User: A histidine sits in the middle of this site, on a helix of the target, a DinB-like domain-containing protein from Bacteroidota. How does an 86-residue minibinder meet it?

Target: MESTFEADLWNQFGASVEMLENAISICPDEFWNTEERFWYSAFHCIFFLDYYLSSQPKDFVPPIPFDFSEFEDRMPERVYTKTEILAYLSHCKQKSHDLFQDMNPEKLQNRWINESGSMNYSIFEILIYNLRHVQHHAAQLNLLLRQNTNDAPEWVFRVGEK

Starting binder: MSKEERREKLERVKELLEEAYEEIEESGDLEEIDALLDEIFEIAGPSLLPVRYAAFFMKKLGRELTKEDKKKAVERALKFVEKQLQ

This is the structural model for those sequences.
Amino acid sequence: MESTFEADLWNQFGASVEMLENAISICPDEFWNTEERFWYSAFHCIFFLDYYLSSQPKDFVPPIPFDFSEFEDRMPERVYTKTEILAYLSHCKQKSHDLFQDMNPEKLQNRWINESGSMNYSIFEILIYNLRHVQHHAAQLNLLLRQNTNDAPEWVFRVGEK
Amino acid sequence: MSKEERREKLERVKELLEEAYEEIEESGDLEEIDALLDEIFEIAGPSLLPVRYAAFFMKKLGRELTKEDKKKAVERALKFVEKQLQ
Repeated sequence: MESTFEADLWNQFGASVEMLENAISICPDEFWNTEERFWYSAFHCIFFLDYYLSSQPKDFVPPIPFDFSEFEDRMPERVYTKTEILAYLSHCKQKSHDLFQDMNPEKLQNRWINESGSMNYSIFEILIYNLRHVQHHAAQLNLLLRQNTNDAPEWVFRVGEK
Repeated sequence: MSKEERREKLERVKELLEEAYEEIEESGDLEEIDALLDEIFEIAGPSLLPVRYAAFFMKKLGRELTKEDKKKAVERALKFVEKQLQ
């Protein structure tokens, strides 16, 4: 079966998000808020996943109850629960699904430019950047799980494959 | 989408958001609130993505959001819609 750039990108982008979701889902409740700060690493990853998915980064606002801690060099004011974090990830999954459903080669060439102008990428490049960032943090979470709980999720080859 | 169709969509979404705010304030009936959020989500498309995702997230998080956080989320969405109607 032939595939498009958009479909191939989705298969891998979605796989990285799924690996992140699986790591968060299997985290035992007693490990969620320890000195290793699994919850915070998960939150940090999802915050930037959300940010890089926003076509208008200058207008980016995280959904309530999350705030701008990650832009402001501070910890969030409280620990976010696994339920809240998984809901935030579902929010990002819906954003990515909508983005890829409407994707084409012309849109991949549109610009993604942050407020300062220091990041100036095509949509294609920011999606690859975002994928790389998500997988980086998912790998860190998997390491924490293996070292502290003797468990980690299986590799996801493509989004939706078991 | 024509300017008239966009305005009609914005007015309908505003009406639904106002109903959701009232339901959150008065009863907090999650089923009624979820039905309003579902309708908002289905109407809100590419030009109303902030509203679409607000509706999705509020429904997803449901009982975990405080009444005050739900009101804030609806108010933010209303401000966005009202700005678009100017």

Reply: Every structure and binding verdict here is a prediction from a modeled interface, not a measurement. The binder's third helix sets Tyr53, Phe56 and Phe57 around that histidine, His91. To one side, binder Arg52 pairs with target Asp98; to the other, binder Leu61 rests against target Ala87. The binder's fourth helix lies along a proline-rich target loop containing Ile64.

User: What's the binding verdict on changing the binder's lysine 60 to leucine, aspartate 69 to tyrosine and alanine 73 to threonine?

Reply: Unfavorable: much weaker predicted binding. Originally, Lys60 in the third helix touches target Ser90, while in the fourth, Asp69 rests on target Ile64 and Ala73 grazes it. The mutant cannot be placed reliably on the target, and no single substitution can take the blame.

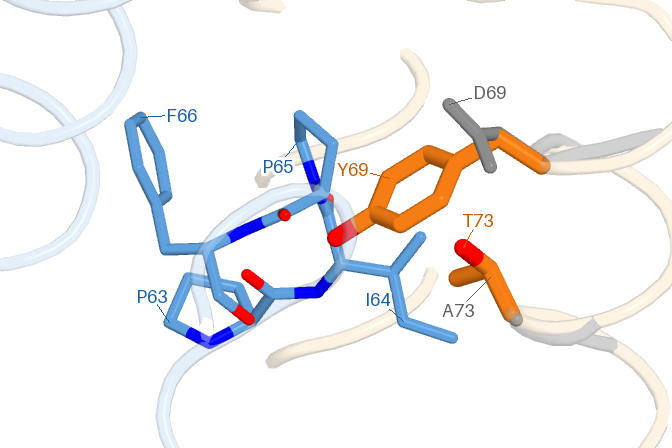
Aspartate 69 to tyrosine and alanine 73 to threonine, overlaid on the earlier pose, with old side chains gray, new ones orange and target residues, including Ile64 and Pro65, blue. These views use one predicted model apiece and draw its polar contacts as dashes; the description keeps to bonds found in a majority of the models.

User: Is leucine 61 to histidine a neutral change as far as binding goes?

Reply: No, it's predicted to be very detrimental. Leu61, in the third helix, nestles against target Thr83, Glu84 and Ala87, and with histidine no convincing complex emerges. A rigid, polar ring probably fits this patch less well than an aliphatic chain.

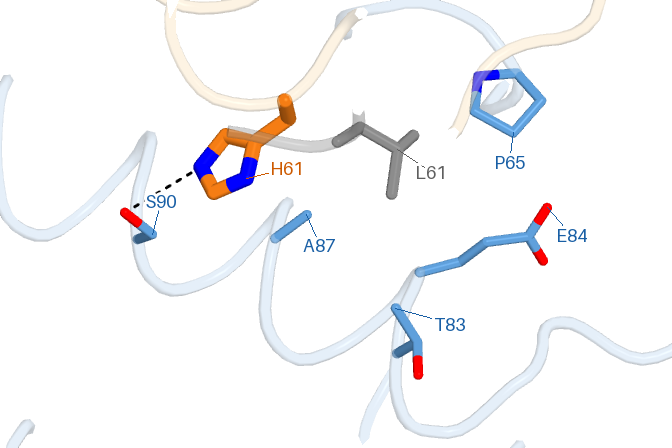
Leucine 61 to histidine, beside target Thr83, Glu84 and Ala87.

User: True or false: with aspartate 69 to glutamine, the binder no longer binds as well as the best design so far.

Reply: False; it's predicted to bind about as well. Either side chain touches target Ile64, so the negative charge seems dispensable. Binder Phe57 loses its contact with target Pro65 at no evident cost. The starting design stays.

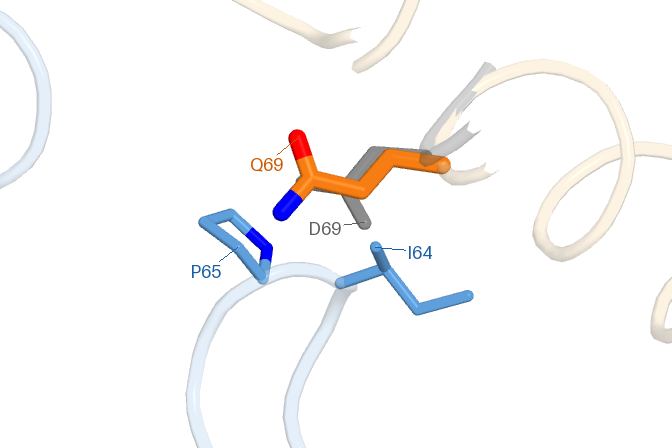
Aspartate 69 to glutamine, beside target Ile64 and Pro65.

User: What's the verdict on phenylalanine 41 to tyrosine, tyrosine 53 to glycine and aspartate 69 to serine?

Reply: Unfavorable: far weaker computed binding, with no dependable placement. Beforehand, Phe41 in the second helix touches target Gln94, and Asp69 touches target Ile64. Tyr53 spans target His91, Gln94, Lys95 and Asp98, hydrogen-bonding to the last. Glycine removes that side chain and tends to destabilize helices, making it a plausible culprit, but this mutant doesn't isolate it.

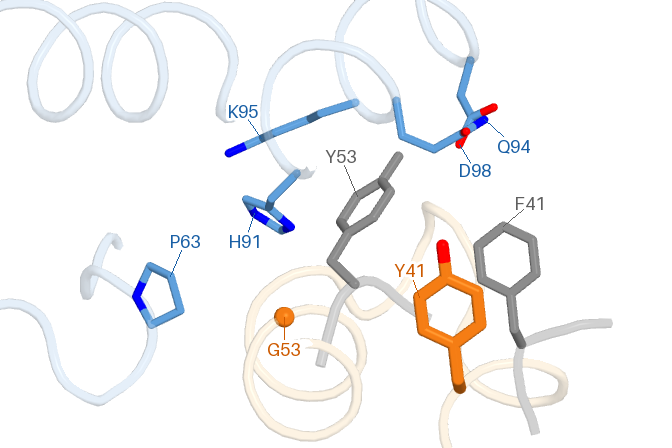
Tyrosine 53 to glycine and phenylalanine 41 to tyrosine, near target His91, Gln94 and Asp98.

User: Is arginine 52 to glutamine neutral for binding?

Reply: No, it's strongly detrimental in the prediction. Arg52 forms a salt bridge from the third helix to target Asp98, and the mutant has no clear bound arrangement. Glutamine is shorter and uncharged, which suggests that reach, positive charge or both matter here.

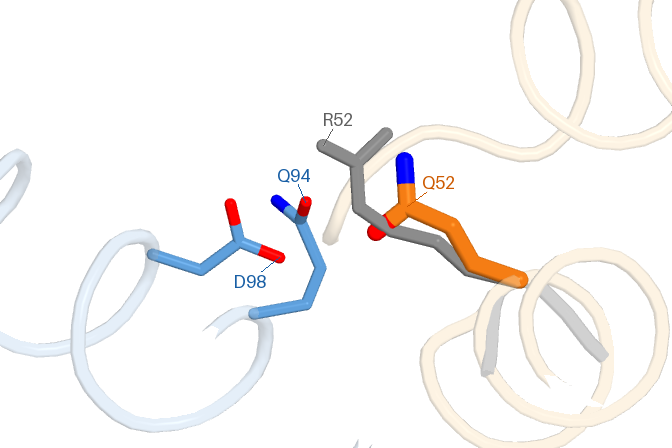
Arginine 52 to glutamine, overlaid on the earlier pose near target Gln94 and Asp98.

User: True or false: with leucine 61 to tyrosine, binding falls below that of the best design so far.

Reply: True; it's expected to bind far less well. Leucine's fit against target Thr83, Glu84 and Ala87 gives way to a complex too uncertain to interpret. As with histidine, a ring may be the wrong shape for this spot.

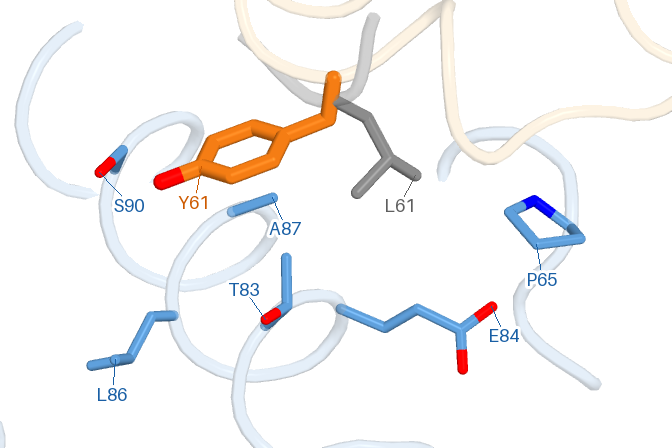
Leucine 61 to tyrosine, near target Thr83, Glu84 and Ala87.

User: What's the binding verdict on lysine 60 to threonine?

Reply: Unfavorable: weaker predicted binding. Lys60 lies against target Ser90, whereas Thr60 touches target Ala87 instead. Threonine is short, branched near the backbone and less suited to helices, so lost reach or a less stable helix could explain the decline.

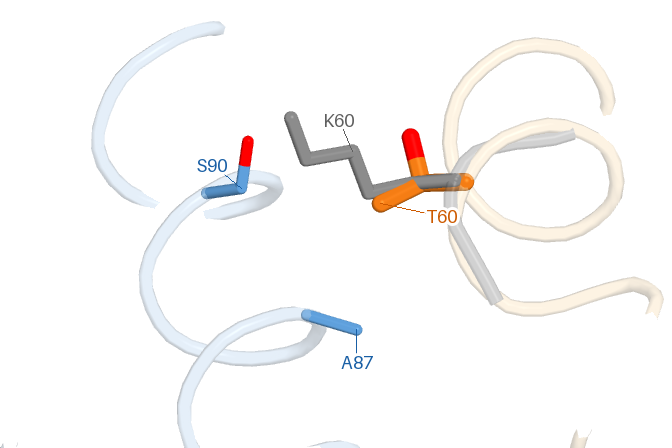
Lysine 60 to threonine, beside target Ala87 and Ser90.

User: Is it neutral to combine arginine 52 to asparagine, tyrosine 53 to histidine and phenylalanine 56 to histidine?

Reply: No, it's predicted to be highly detrimental. The original residues supply the salt bridge to target Asp98 and much of the aromatic cover on the target helix, with Phe56 over target Ser90, His91 and Gln94. The mutant finds no trustworthy position. Lost charge and smaller, more polar rings may both contribute, though their effects can't be separated.

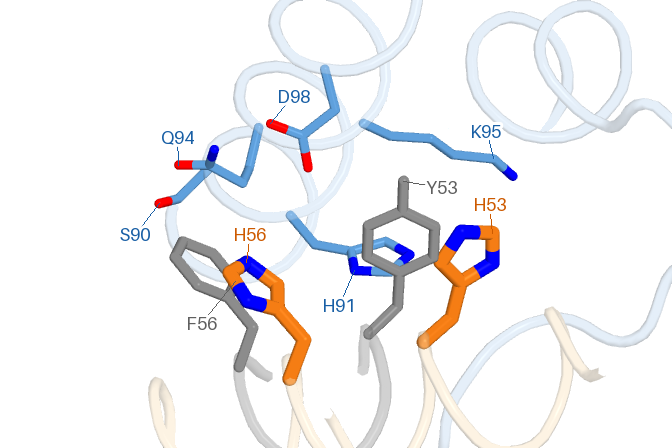
Tyrosine 53 to histidine and phenylalanine 56 to histidine, near target Ser90, His91, Gln94 and Asp98.

User: True or false: with isoleucine 43 to valine, leucine 61 to methionine and alanine 73 to serine, the binder no longer binds as well.

Reply: False; it's predicted to bind better, and this becomes the best design so far. Met61 keeps target Glu84 and Ala87 and trades Thr83 for Pro65 in the target loop. Position 43, in the second helix, has no lasting target contact either way, and Ser73 only brushes target Ile64, as alanine does. Elsewhere, binder Arg76 gains target Val61, while binder Phe57 and Lys72 lose target Pro65 and Ile64, respectively. Flexible methionine may help by bridging helix and loop, but the credit belongs to the substitutions together.

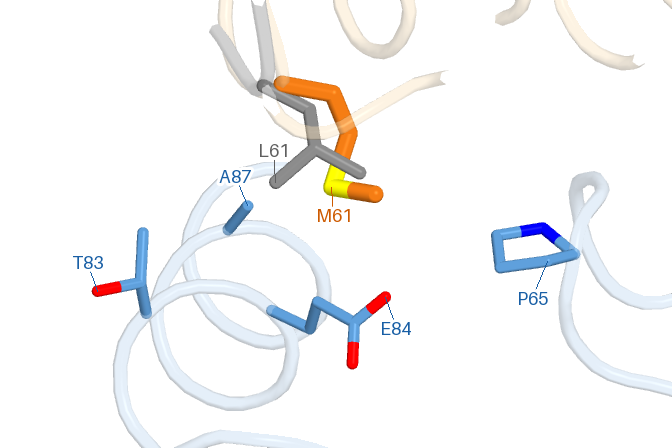
Leucine 61 to methionine, among target Pro65, Thr83, Glu84 and Ala87.

User: On that design, what's the verdict on proline 46 to leucine?

Reply: Favorable: stronger predicted binding, so it is carried forward too. Pro46, in a binder loop, makes no consistent contact, whereas Leu46 reaches target Asp98 and Asp102. Binder Leu65 also picks up target Pro65. Although the aspartates are charged, leucine can lie against their carbon atoms, probably extending the interface. Removing proline may also free the loop to adjust.

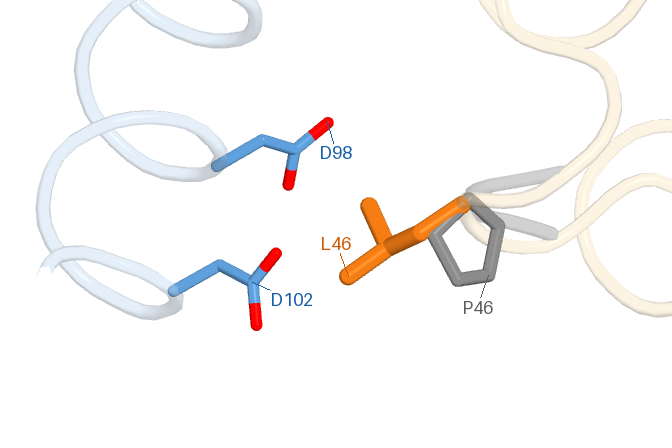
Proline 46 to leucine, beside target Asp98 and Asp102.

User: Is arginine 76 to methionine a neutral change?

Reply: No, modeled binding is much weaker. From the fourth helix, Arg76 touches target Val61 and Ile64 and hydrogen-bonds to the backbone of target Pro62. Met76 retains only Ile64, and binder Lys72 returning to that residue doesn't compensate. Methionine's side chain cannot donate a hydrogen bond, which likely loosens the hold on the loop.

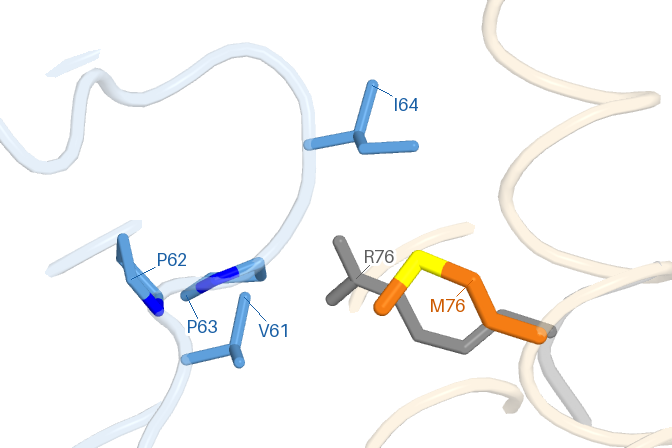
Arginine 76 to methionine, along target Val61, Pro62 and Ile64.

User: True or false: aspartate 69 to glutamine, now made in the updated design, weakens binding.

Reply: False; predicted binding is again about the same, and the substitution isn't kept. Gln69 still touches target Ile64. Binder Lys72 regains Ile64 as well, while binder Leu65 loses target Pro65.

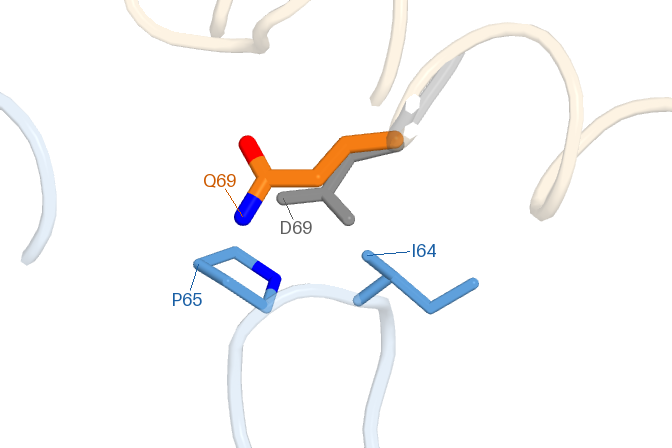
Aspartate 69 to glutamine, with target Ile64 and Pro65.

User: What's the binding verdict on tyrosine 53 to lysine?

Reply: Unfavorable: far weaker predicted binding, without a credible docked structure. Lysine might in principle pair with target Asp98, but it lacks the broad ring that covers target His91, Gln94 and Lys95, and Lys95 could repel it. Tyrosine's combination of ring and hydroxyl seems to be what suits this surface.

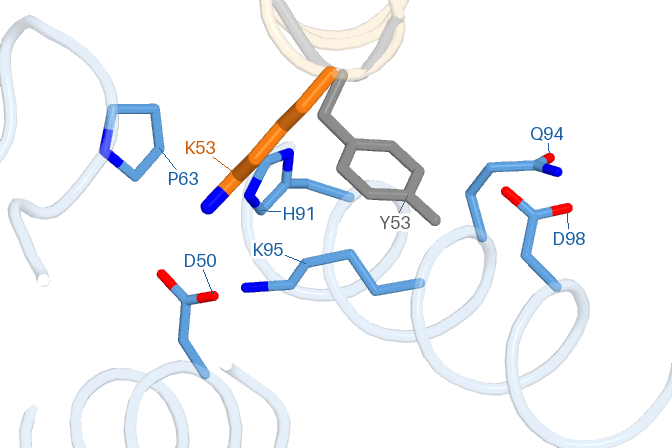
Tyrosine 53 to lysine, overlaid on the earlier pose near target His91, Lys95 and Asp98.

User: Is methionine 61 to tyrosine neutral as far as binding goes?

Reply: No, it's computed to be very detrimental. Tyr61 keeps target Glu84 and Ala87, swaps Pro65 for Thr83, and even adds a hydrogen bond to Glu84. However, binder Phe57 loses target Tyr88. The bulky ring may disturb neighboring packing by more than a hydrogen bond can repay.

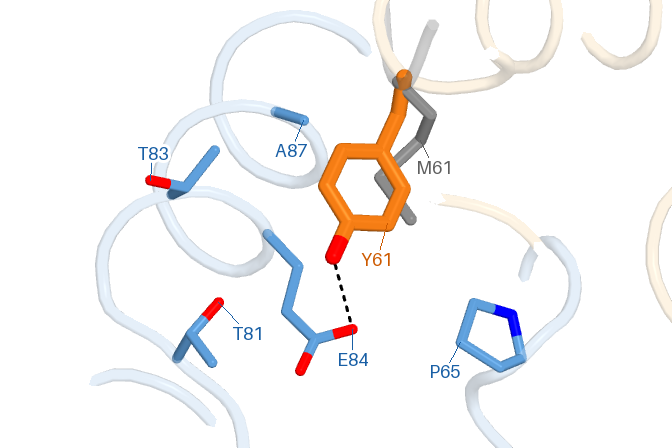
Methionine 61 to tyrosine, among target Pro65, Thr83, Glu84 and Ala87.

User: True or false: with phenylalanine 41 to glutamine, lysine 60 to leucine and methionine 61 to lysine, the binder falls short of the best design so far.

Reply: True; it's predicted to bind far less well. Before the change, Phe41 meets target Gln94, Lys60 meets target Ala87 and Ser90, and Met61 meets target Pro65, Glu84 and Ala87. Afterward, the binder's placement is uncertain. Losing hydrophobic packing is a possible cause, but no substitution is isolated.

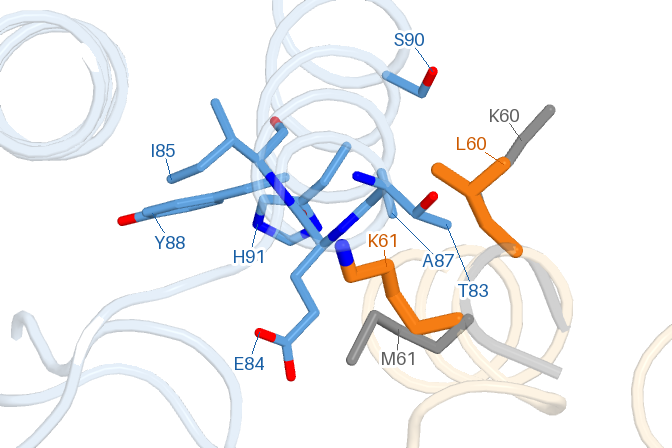
Methionine 61 to lysine and lysine 60 to leucine, overlaid on the earlier pose near target Glu84, Ala87 and Ser90.

User: Which design is best overall?

Reply: The one combining isoleucine 43 to valine, proline 46 to leucine, leucine 61 to methionine and alanine 73 to serine. It is predicted to bind far better than the start, with a confidently modeled interface.

Its sequence: MSKEERREKLERVKELLEEAYEEIEESGDLEEIDALLDEIFEVAGLSLLPVRYAAFFMKKMGRELTKEDKKKSVERALKFVEKQLQ

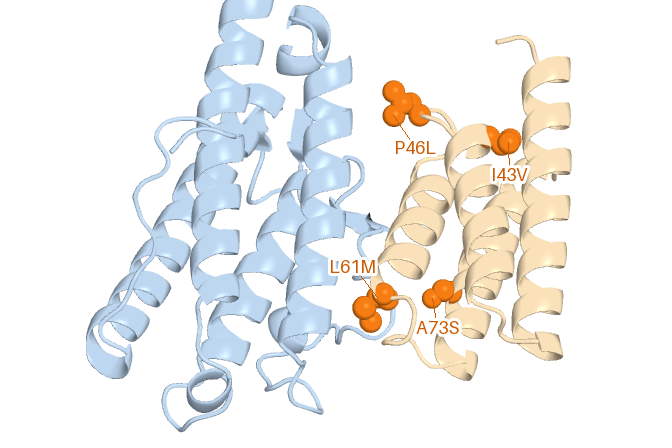
The whole final complex, with the target pale blue, the binder pale orange and side chains that differ from the start as orange spheres.

User: What does this target want from a binder?

Reply: The predictions favor an aromatic core of binder Tyr53, Phe56 and Phe57 around target His91, flanked by binder Phe41, though the case for the phenylalanines rests mainly on contacts. They favor arginine at binder position 52 to pair with target Asp98, and at 76 to hydrogen-bond to the target loop's backbone. Leucine at 46 extends the interface to target Asp102, lysine suits 60 better than threonine, and 61 calls for a nonaromatic hydrophobic chain such as methionine or leucine. Position 69 accepts aspartate or glutamine. The predictions argue against putting rings at 61, stripping the ring from 53, or replacing either arginine with a shorter, uncharged side chain.